# Side-chain swaps in a nanobody against CCR4-NOT transcription complex subunit 9

The target, CCR4-NOT transcription complex subunit 9: MLWRYCSVWHHTRKPGALVKTDEQEVINFLLTTEIIPLCLRIMESGSELSKTVATFILQKILLDDTGLAYICQTYERFSHVAMILGKMVLQLSKEPSARLLKHVVRCYLRLSDNPRAREALRQCLPDQLKDTTFNQVLKDDTTTKRWLQQLVKNLQEGQVTDPRGIPLPPQ

The starting nanobody, numbered sequentially along its chain: QLQLVESGGGLVQAGGSMRLSCAASGFIDLYDVGWHRQAPGKQRELVAKIRFGSTYYDDSVKGRFTISRDNTKNTVYLQMNSLKVEDTAVYYCAADLTFEGETEGYWGQGTQVTVSS

Predicted starting complex, target first:
Amino acid sequence: MLWRYCSVWHHTRKPGALVKTDEQEVINFLLTTEIIPLCLRIMESGSELSKTVATFILQKILLDDTGLAYICQTYERFSHVAMILGKMVLQLSKEPSARLLKHVVRCYLRLSDNPRAREALRQCLPDQLKDTTFNQVLKDDTTTKRWLQQLVKNLQEGQVTDPRGIPLPPQ
Amino acid sequence: QLQLVESGGGLVQAGGSMRLSCAASGFIDLYDVGWHRQAPGKQRELVAKIRFGSTYYDDSVKGRFTISRDNTKNTVYLQMNSLKVEDTAVYYCAADLTFEGETEGYWGQGTQVTVSS
């Protein structure tokens, strides 16, 4: 049931049948059906293609404002997602996959839009995303390179101060 | 690598019922899982497929066969009712996943179903 919406939406939807309201309903359905724990389990131990699909589902949830808010609402949800993404970066540094890396980077980039998550990511973003580890696998992927550059920039520039000019304490 | 193991086949009288099981060695929640059959001297044909809660049935089995899945057991079932001699075949479980132009596909070893008159 749950995956039907994601897979049908991407692989079998006819042009012009998708409306903005329908996409929001798909995201709301995914949030209410506990898909996130399933995706995290598959991201940890699935085949490369199944990890890619599970990460793509997580990415779509995160790209929605409600989905991002839900994942970032508690430390437990955020830290579980961040832990799984970090494990995947380590695995990718040993067995690269450009398509999986693309979706992982996009998830991190979206997480950095949330101020609390951004602060946490300054501390826990894997070093392999900040060095040359993935240069070869991304050599022909200008989109993922741009996303990665923006992610690193967001974490360097977005040190948030209280609107009154007071630096925020560490979490 | 996903492994698929069919069970539940055997001999059954026409008009009877039988349930086939396809046990997977890993998570199949994201896969399109289907049953195919191959009668002697014929080409393998798709019988039923389950895709994220949506189902497909060949016209020859609609109303008689039901495909279902239990993701907690990584298992897909084919309930076959009102069996006919024409349903005699080796039944194969198949799982496939297609995403962004890439495809992953797996087949089981098959289980024999024989429907006697």

Every structure and binding outcome here is a computed prediction, with no measured affinity behind it.

## S54G + F99V

In the starting nanobody, the first incumbent, S54 of CDR2 grazes target R4, and F99 of CDR3 rests against target T52, V53 and F56. The variant is predicted to bind far worse and is dropped. It has no reliable pose. Valine may be too small to cover that helical surface, though the effects of the two swaps cannot be separated.

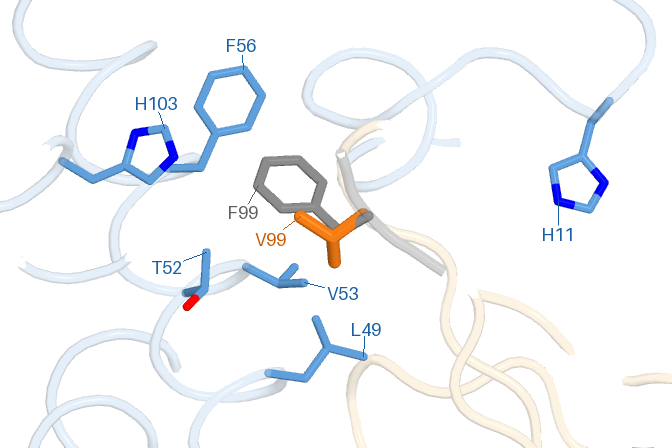
F99V is shown with the old side chain in gray, the new one in orange, and target residues including T52, V53 and F56 in blue. Here and below, any dashes link polar atoms that lie close in one sampled model; a bond that most other predictions lack is treated as absent in the text.

## R51H + E102L

R51 in CDR2 has no lasting contact, while E102 in CDR3 lies against target R99 and forms a salt bridge with it. These swaps are predicted to boost binding, and the variant becomes the incumbent.

In a shifted pose, H51 brushes target C6, L102 packs against target L49 and R99, and binder E100 takes over the salt bridge. The likely benefit is added nonpolar contact with the charge pairing preserved.

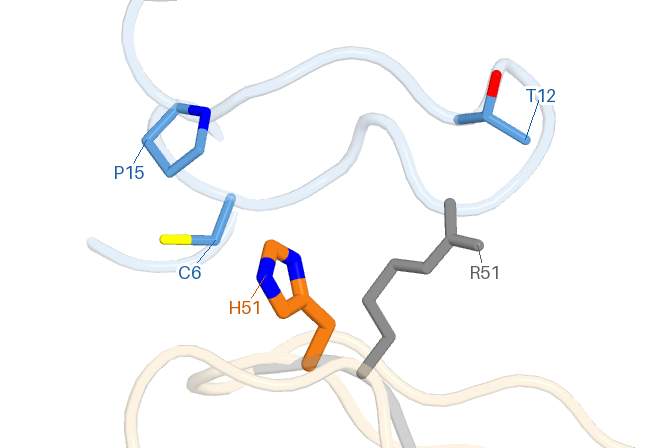
R51H is shown with target C6, T12 and P15.

## Y31N + T98D

Y31 in CDR1 hydrogen-bonds to target S47, and T98 in CDR3 has no regular partner. Predicted binding is much worse, so the incumbent stays. No dependable pose emerges. Asparagine may fall short of the serine, or aspartate may add an unwelcome charge to an already acidic loop.

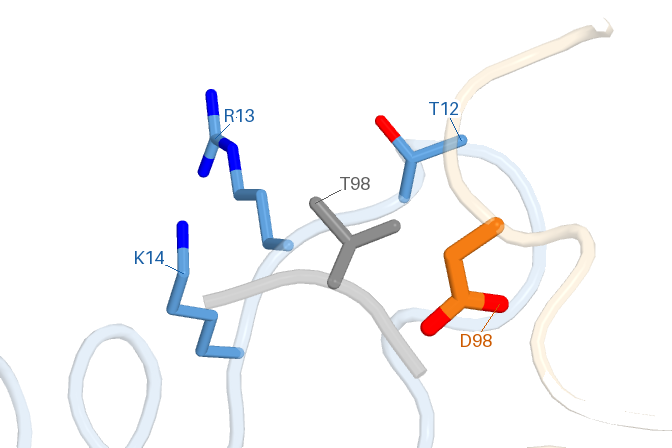
T98D is laid onto the incumbent's pose, with target T12, R13 and K14.

## F27E + D29A

Both positions lie in CDR1, where F27 contacts target R41 and I42, and D29 contacts target L38. The variant is predicted to bind better, and both swaps are carried forward.

The pose adjusts, with E27 forming a salt bridge to target R41 while lying along L38 and I42. A29 still meets target L38. The pair plausibly moves negative charge from beside a leucine to beside an arginine, where it is better matched.

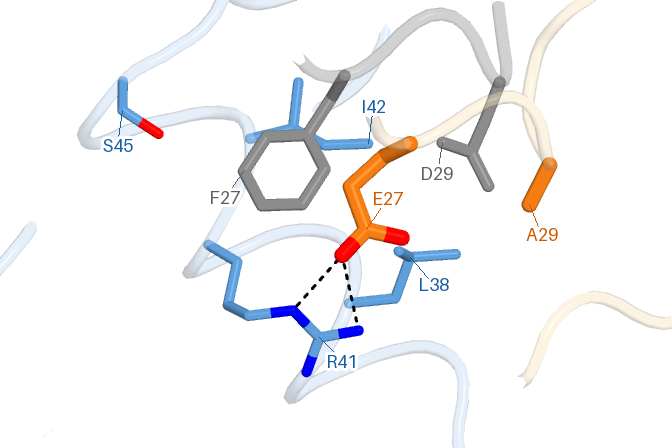
F27E + D29A is shown with target L38, R41, I42 and S45.

## Y31H + E100G

Binder Y31 now only skims target S47 and S50. E100 in CDR3 engages target R99 through packing, a salt bridge and a backbone hydrogen bond, and also hydrogen-bonds to target H103. The pair is predicted to diminish binding and is not kept.

The pose shifts, H31 grazes target S50, and G100 retains only the backbone bond. Losing the glutamate side chain is the likeliest cost.

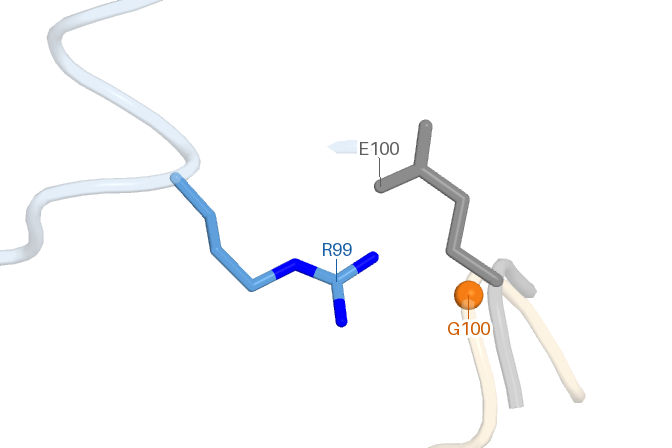
E100G is shown with target R99, the old binder laid onto the new pose.

## F99T + E100Y

These CDR3 neighbors reach different patches: F99 covers target T52, V53 and F56, and E100 holds target R99 and H103. The variant is predicted to bind much worse, leaving the incumbent in place.

It docks differently, with T99 lightly touching target C6, L18 and V26, and Y100 against target L30, I35 and I57. Removing both ring and charge probably leaves too little to anchor the loop at its former site.

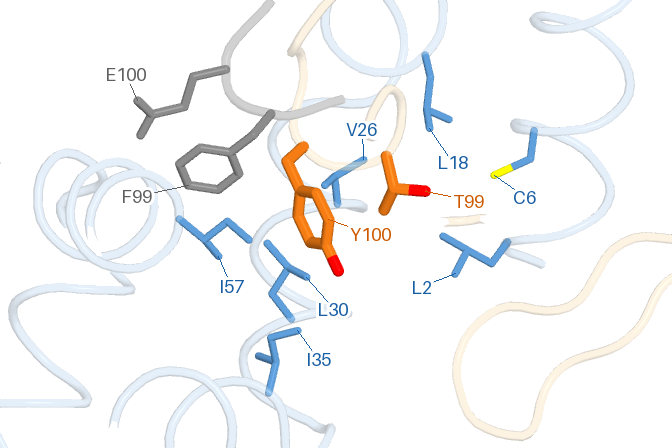
F99T + E100Y is shown with target residues including C6, L30 and I57, the old binder laid onto the new pose.

## F52V + F99I

F52 in CDR2 has no stable contact in the incumbent, while binder F99 sits on target T52, V53 and F56. Predicted binding diminishes sharply, and neither swap is retained.

V52 reaches target I35, and I99 keeps the ring's partners and adds target L49. However, the pose shifts, separating binder E27 from target L38 and breaking binder E100's backbone bond to target R99. A branched side chain may fit less well than a flat ring, even when both are hydrophobic.

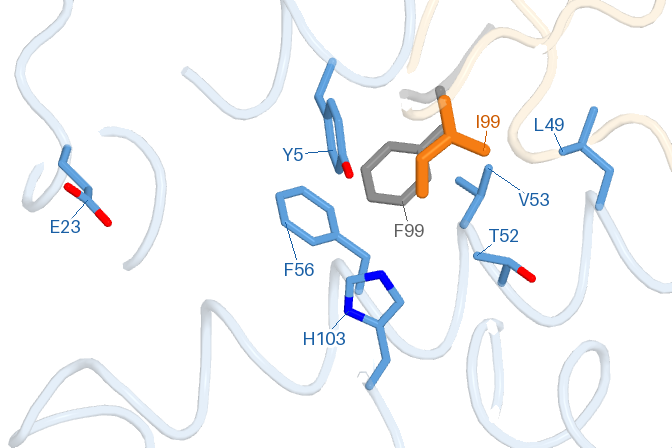
F99I is shown with target residues including L49, T52, V53 and F56.

## L30D + E100D

L30 in CDR1 nestles among target I42, V53 and A54, and binder E100 bonds to target R99 and H103. This variant is predicted to bind far worse and is discarded. It yields no trustworthy pose. Burying a carboxylate among nonpolar residues is probably costly, and the shorter D100 may also struggle to reach its partners.

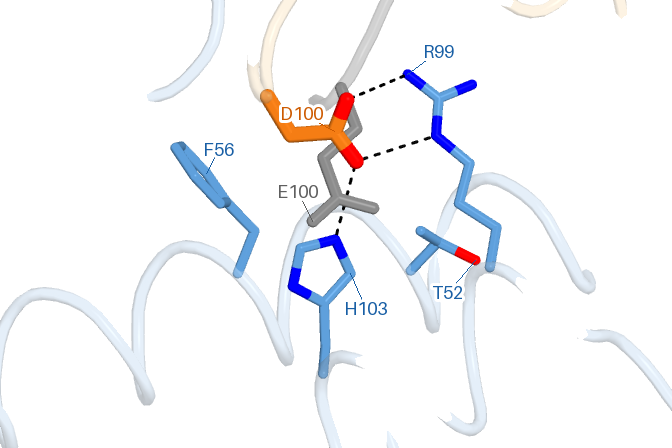
E100D is shown with target T52, F56, R99 and H103.

## F52G + G105E

Neither F52 in CDR2 nor G105 in CDR3 touches the target consistently. Together the swaps are predicted to boost binding, giving a new incumbent.

G52 only grazes target V8, and E105 has no steady partner, so their own contacts do not explain the gain. It may be indirect: the pose shifts, binder Y31 settles against target S50, and binder E104 gains a hydrogen bond to the backbone of target L49.

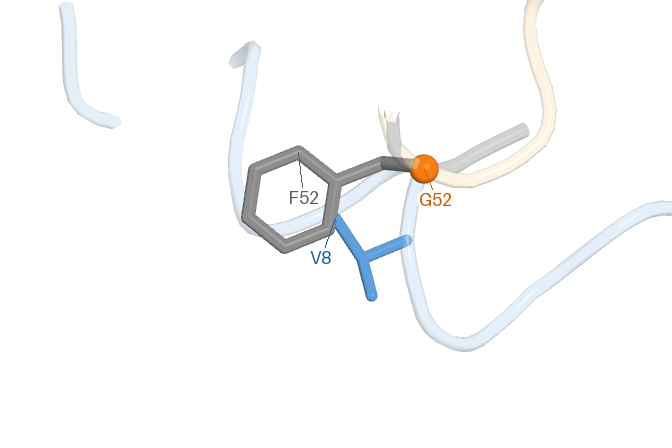
F52G is shown with target V8, the old binder laid onto the new pose.

## G53Y + E104I

G53 in CDR2 brushes target S7. E104 in CDR3 lies against target L49 and hydrogen-bonds to its backbone and to target S47. The swaps are predicted to diminish binding greatly, so the incumbent stands.

Y53 finds no lasting partner, and I104 keeps the packing but loses both hydrogen bonds. This site appears to need polar atoms, although replacing the flexible glycine could also contribute.

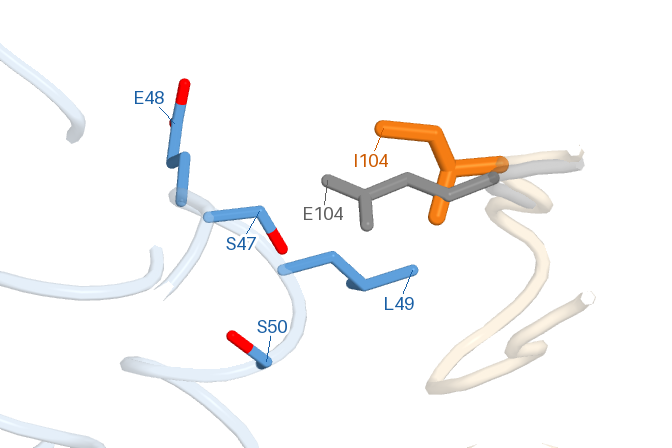
E104I is shown with target S47, E48, L49 and S50.

## H51Q + E104S

H51 in CDR2 now rests on target R4, while binder E104 bonds to target S47 and L49. Binding is predicted to be worse, and the variant is set aside.

Q51 loses its contact, and S104 merely skims target L49, probably being too short to bond as glutamate does. As the pose moves, binder L30 trades target A54 for S50, and binder Y31 stops packing against that serine.

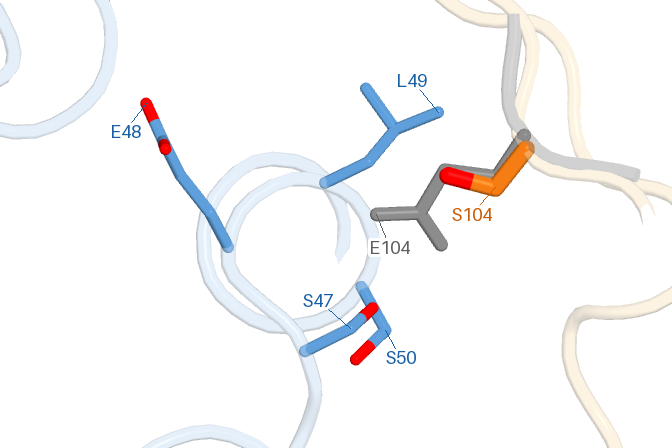
E104S is shown with target S47, E48, L49 and S50.

## L97T + Y106Q

Within CDR3, L97 packs against target L49, S50 and V53, and Y106 just reaches target S47. The variant is predicted to bind far worse than the incumbent and is dropped. No pose can be assigned with confidence. Smaller, more polar threonine likely covers the leucine's patch poorly, though Y106Q may share the cost.

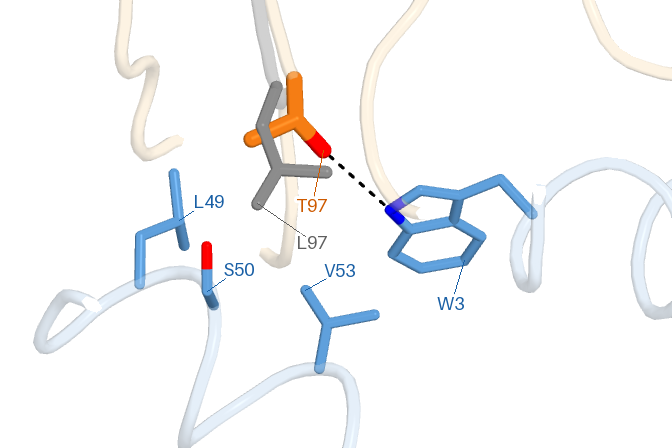
L97T is shown with target W3, L49, S50 and V53.

## E100S + E104R

These CDR3 glutamates both make polar contacts, E100 with target R99 and H103, and E104 with target S47 and the L49 backbone. Predicted binding falls steeply, and the incumbent is unchanged. The variant lacks a reliable pose. Serine cannot form a salt bridge and arginine's side chain cannot accept hydrogen bonds, so both attachments probably weaken.

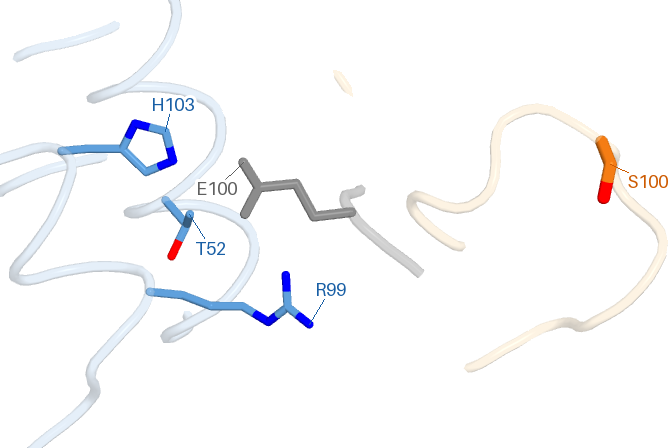
E100S is laid onto the incumbent's pose, with target T52, R99 and H103.

## E27N + L30S

In CDR1, E27 pairs with target R41 and touches L38 and I42, while L30 contacts target Y5, I42, V53 and A54. The variant is predicted to bind much worse and is not adopted.

N27 has no stable contact, and S30 only grazes target R4. In the shifted pose, binder L102 gains target E48 and T52, but binder Y31 loses target S50, and binder L97 loses target S50 and V53. CDR1 thus seems to help hold CDR3 in position.

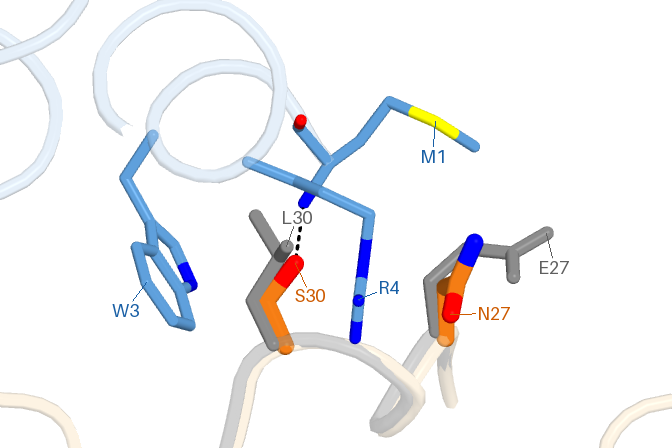
E27N + L30S is shown with target M1, W3 and R4, the old binder laid onto the new pose.

## S54E + E104D

S54 in CDR2 has no consistent contact, and binder E104 bonds to target S47 and the L49 backbone. The pair is predicted to diminish binding, so the incumbent remains.

E54 finds no steady partner. D104 keeps the bond to target S47 and the packing against L49 but misses the backbone bond, and binder L30 loses target A54. With the charge at 104 preserved, this suggests that side-chain length matters there.

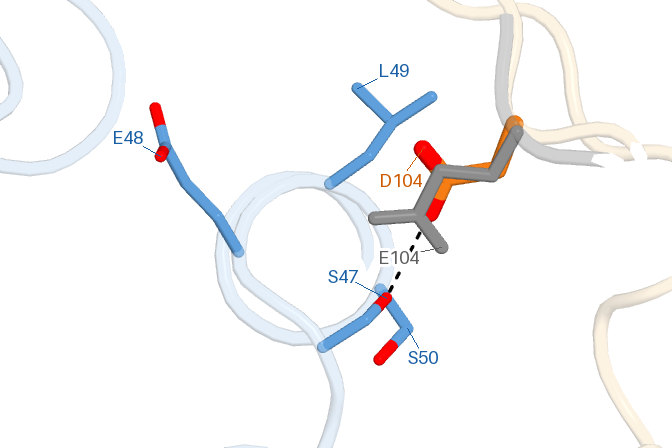
E104D is shown with target S47, E48, L49 and S50.

## F27E + D29A + R51H + F52G + E102L + G105E

The best design carries these swaps and is predicted to bind far better than the start: QLQLVESGGGLVQAGGSMRLSCAASGEIALYDVGWHRQAPGKQRELVAKIHGGSTYYDDSVKGRFTISRDNTKNTVYLQMNSLKVEDTAVYYCAADLTFEGLTEEYWGQGTQVTVSS

Its confidently modelled interface also includes a salt bridge from binder D32 to target R4.

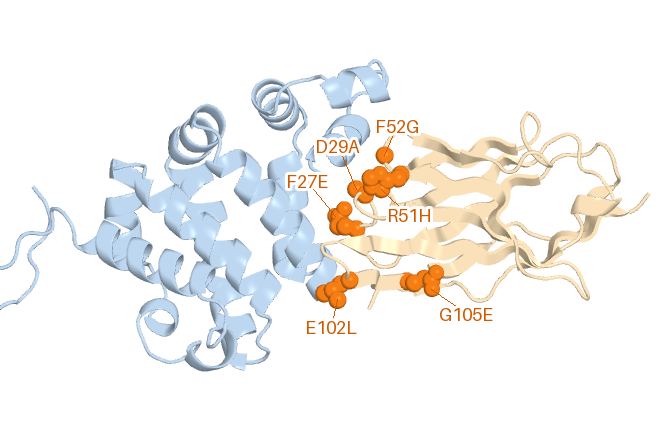
The whole complex is shown with the target in pale blue, the binder in pale orange, and side chains that differ from the start as orange spheres.

## What the target wants from a binder

The predictions favor a hydrophobic center around target V53, supplied by binder leucines at 30 and 97 and phenylalanine at 99. Binder L102 extends it across target L49 and R99.

Around that center they favor glutamates: binder E27 for target R41, binder E100 for target R99 and H103, and binder E104 for target S47 and the L49 backbone. Small residues are compatible with binder positions 29 and 52, and histidine at 51 rests against target R4.

They disfavor polar or charged replacements for binder L30 and L97, loss of the ring at 99, and shortening, neutralizing or reversing the acids in CDR3 at 100 and 104 as tried here. Because every swap comes in a pair, each single-position preference remains an inference.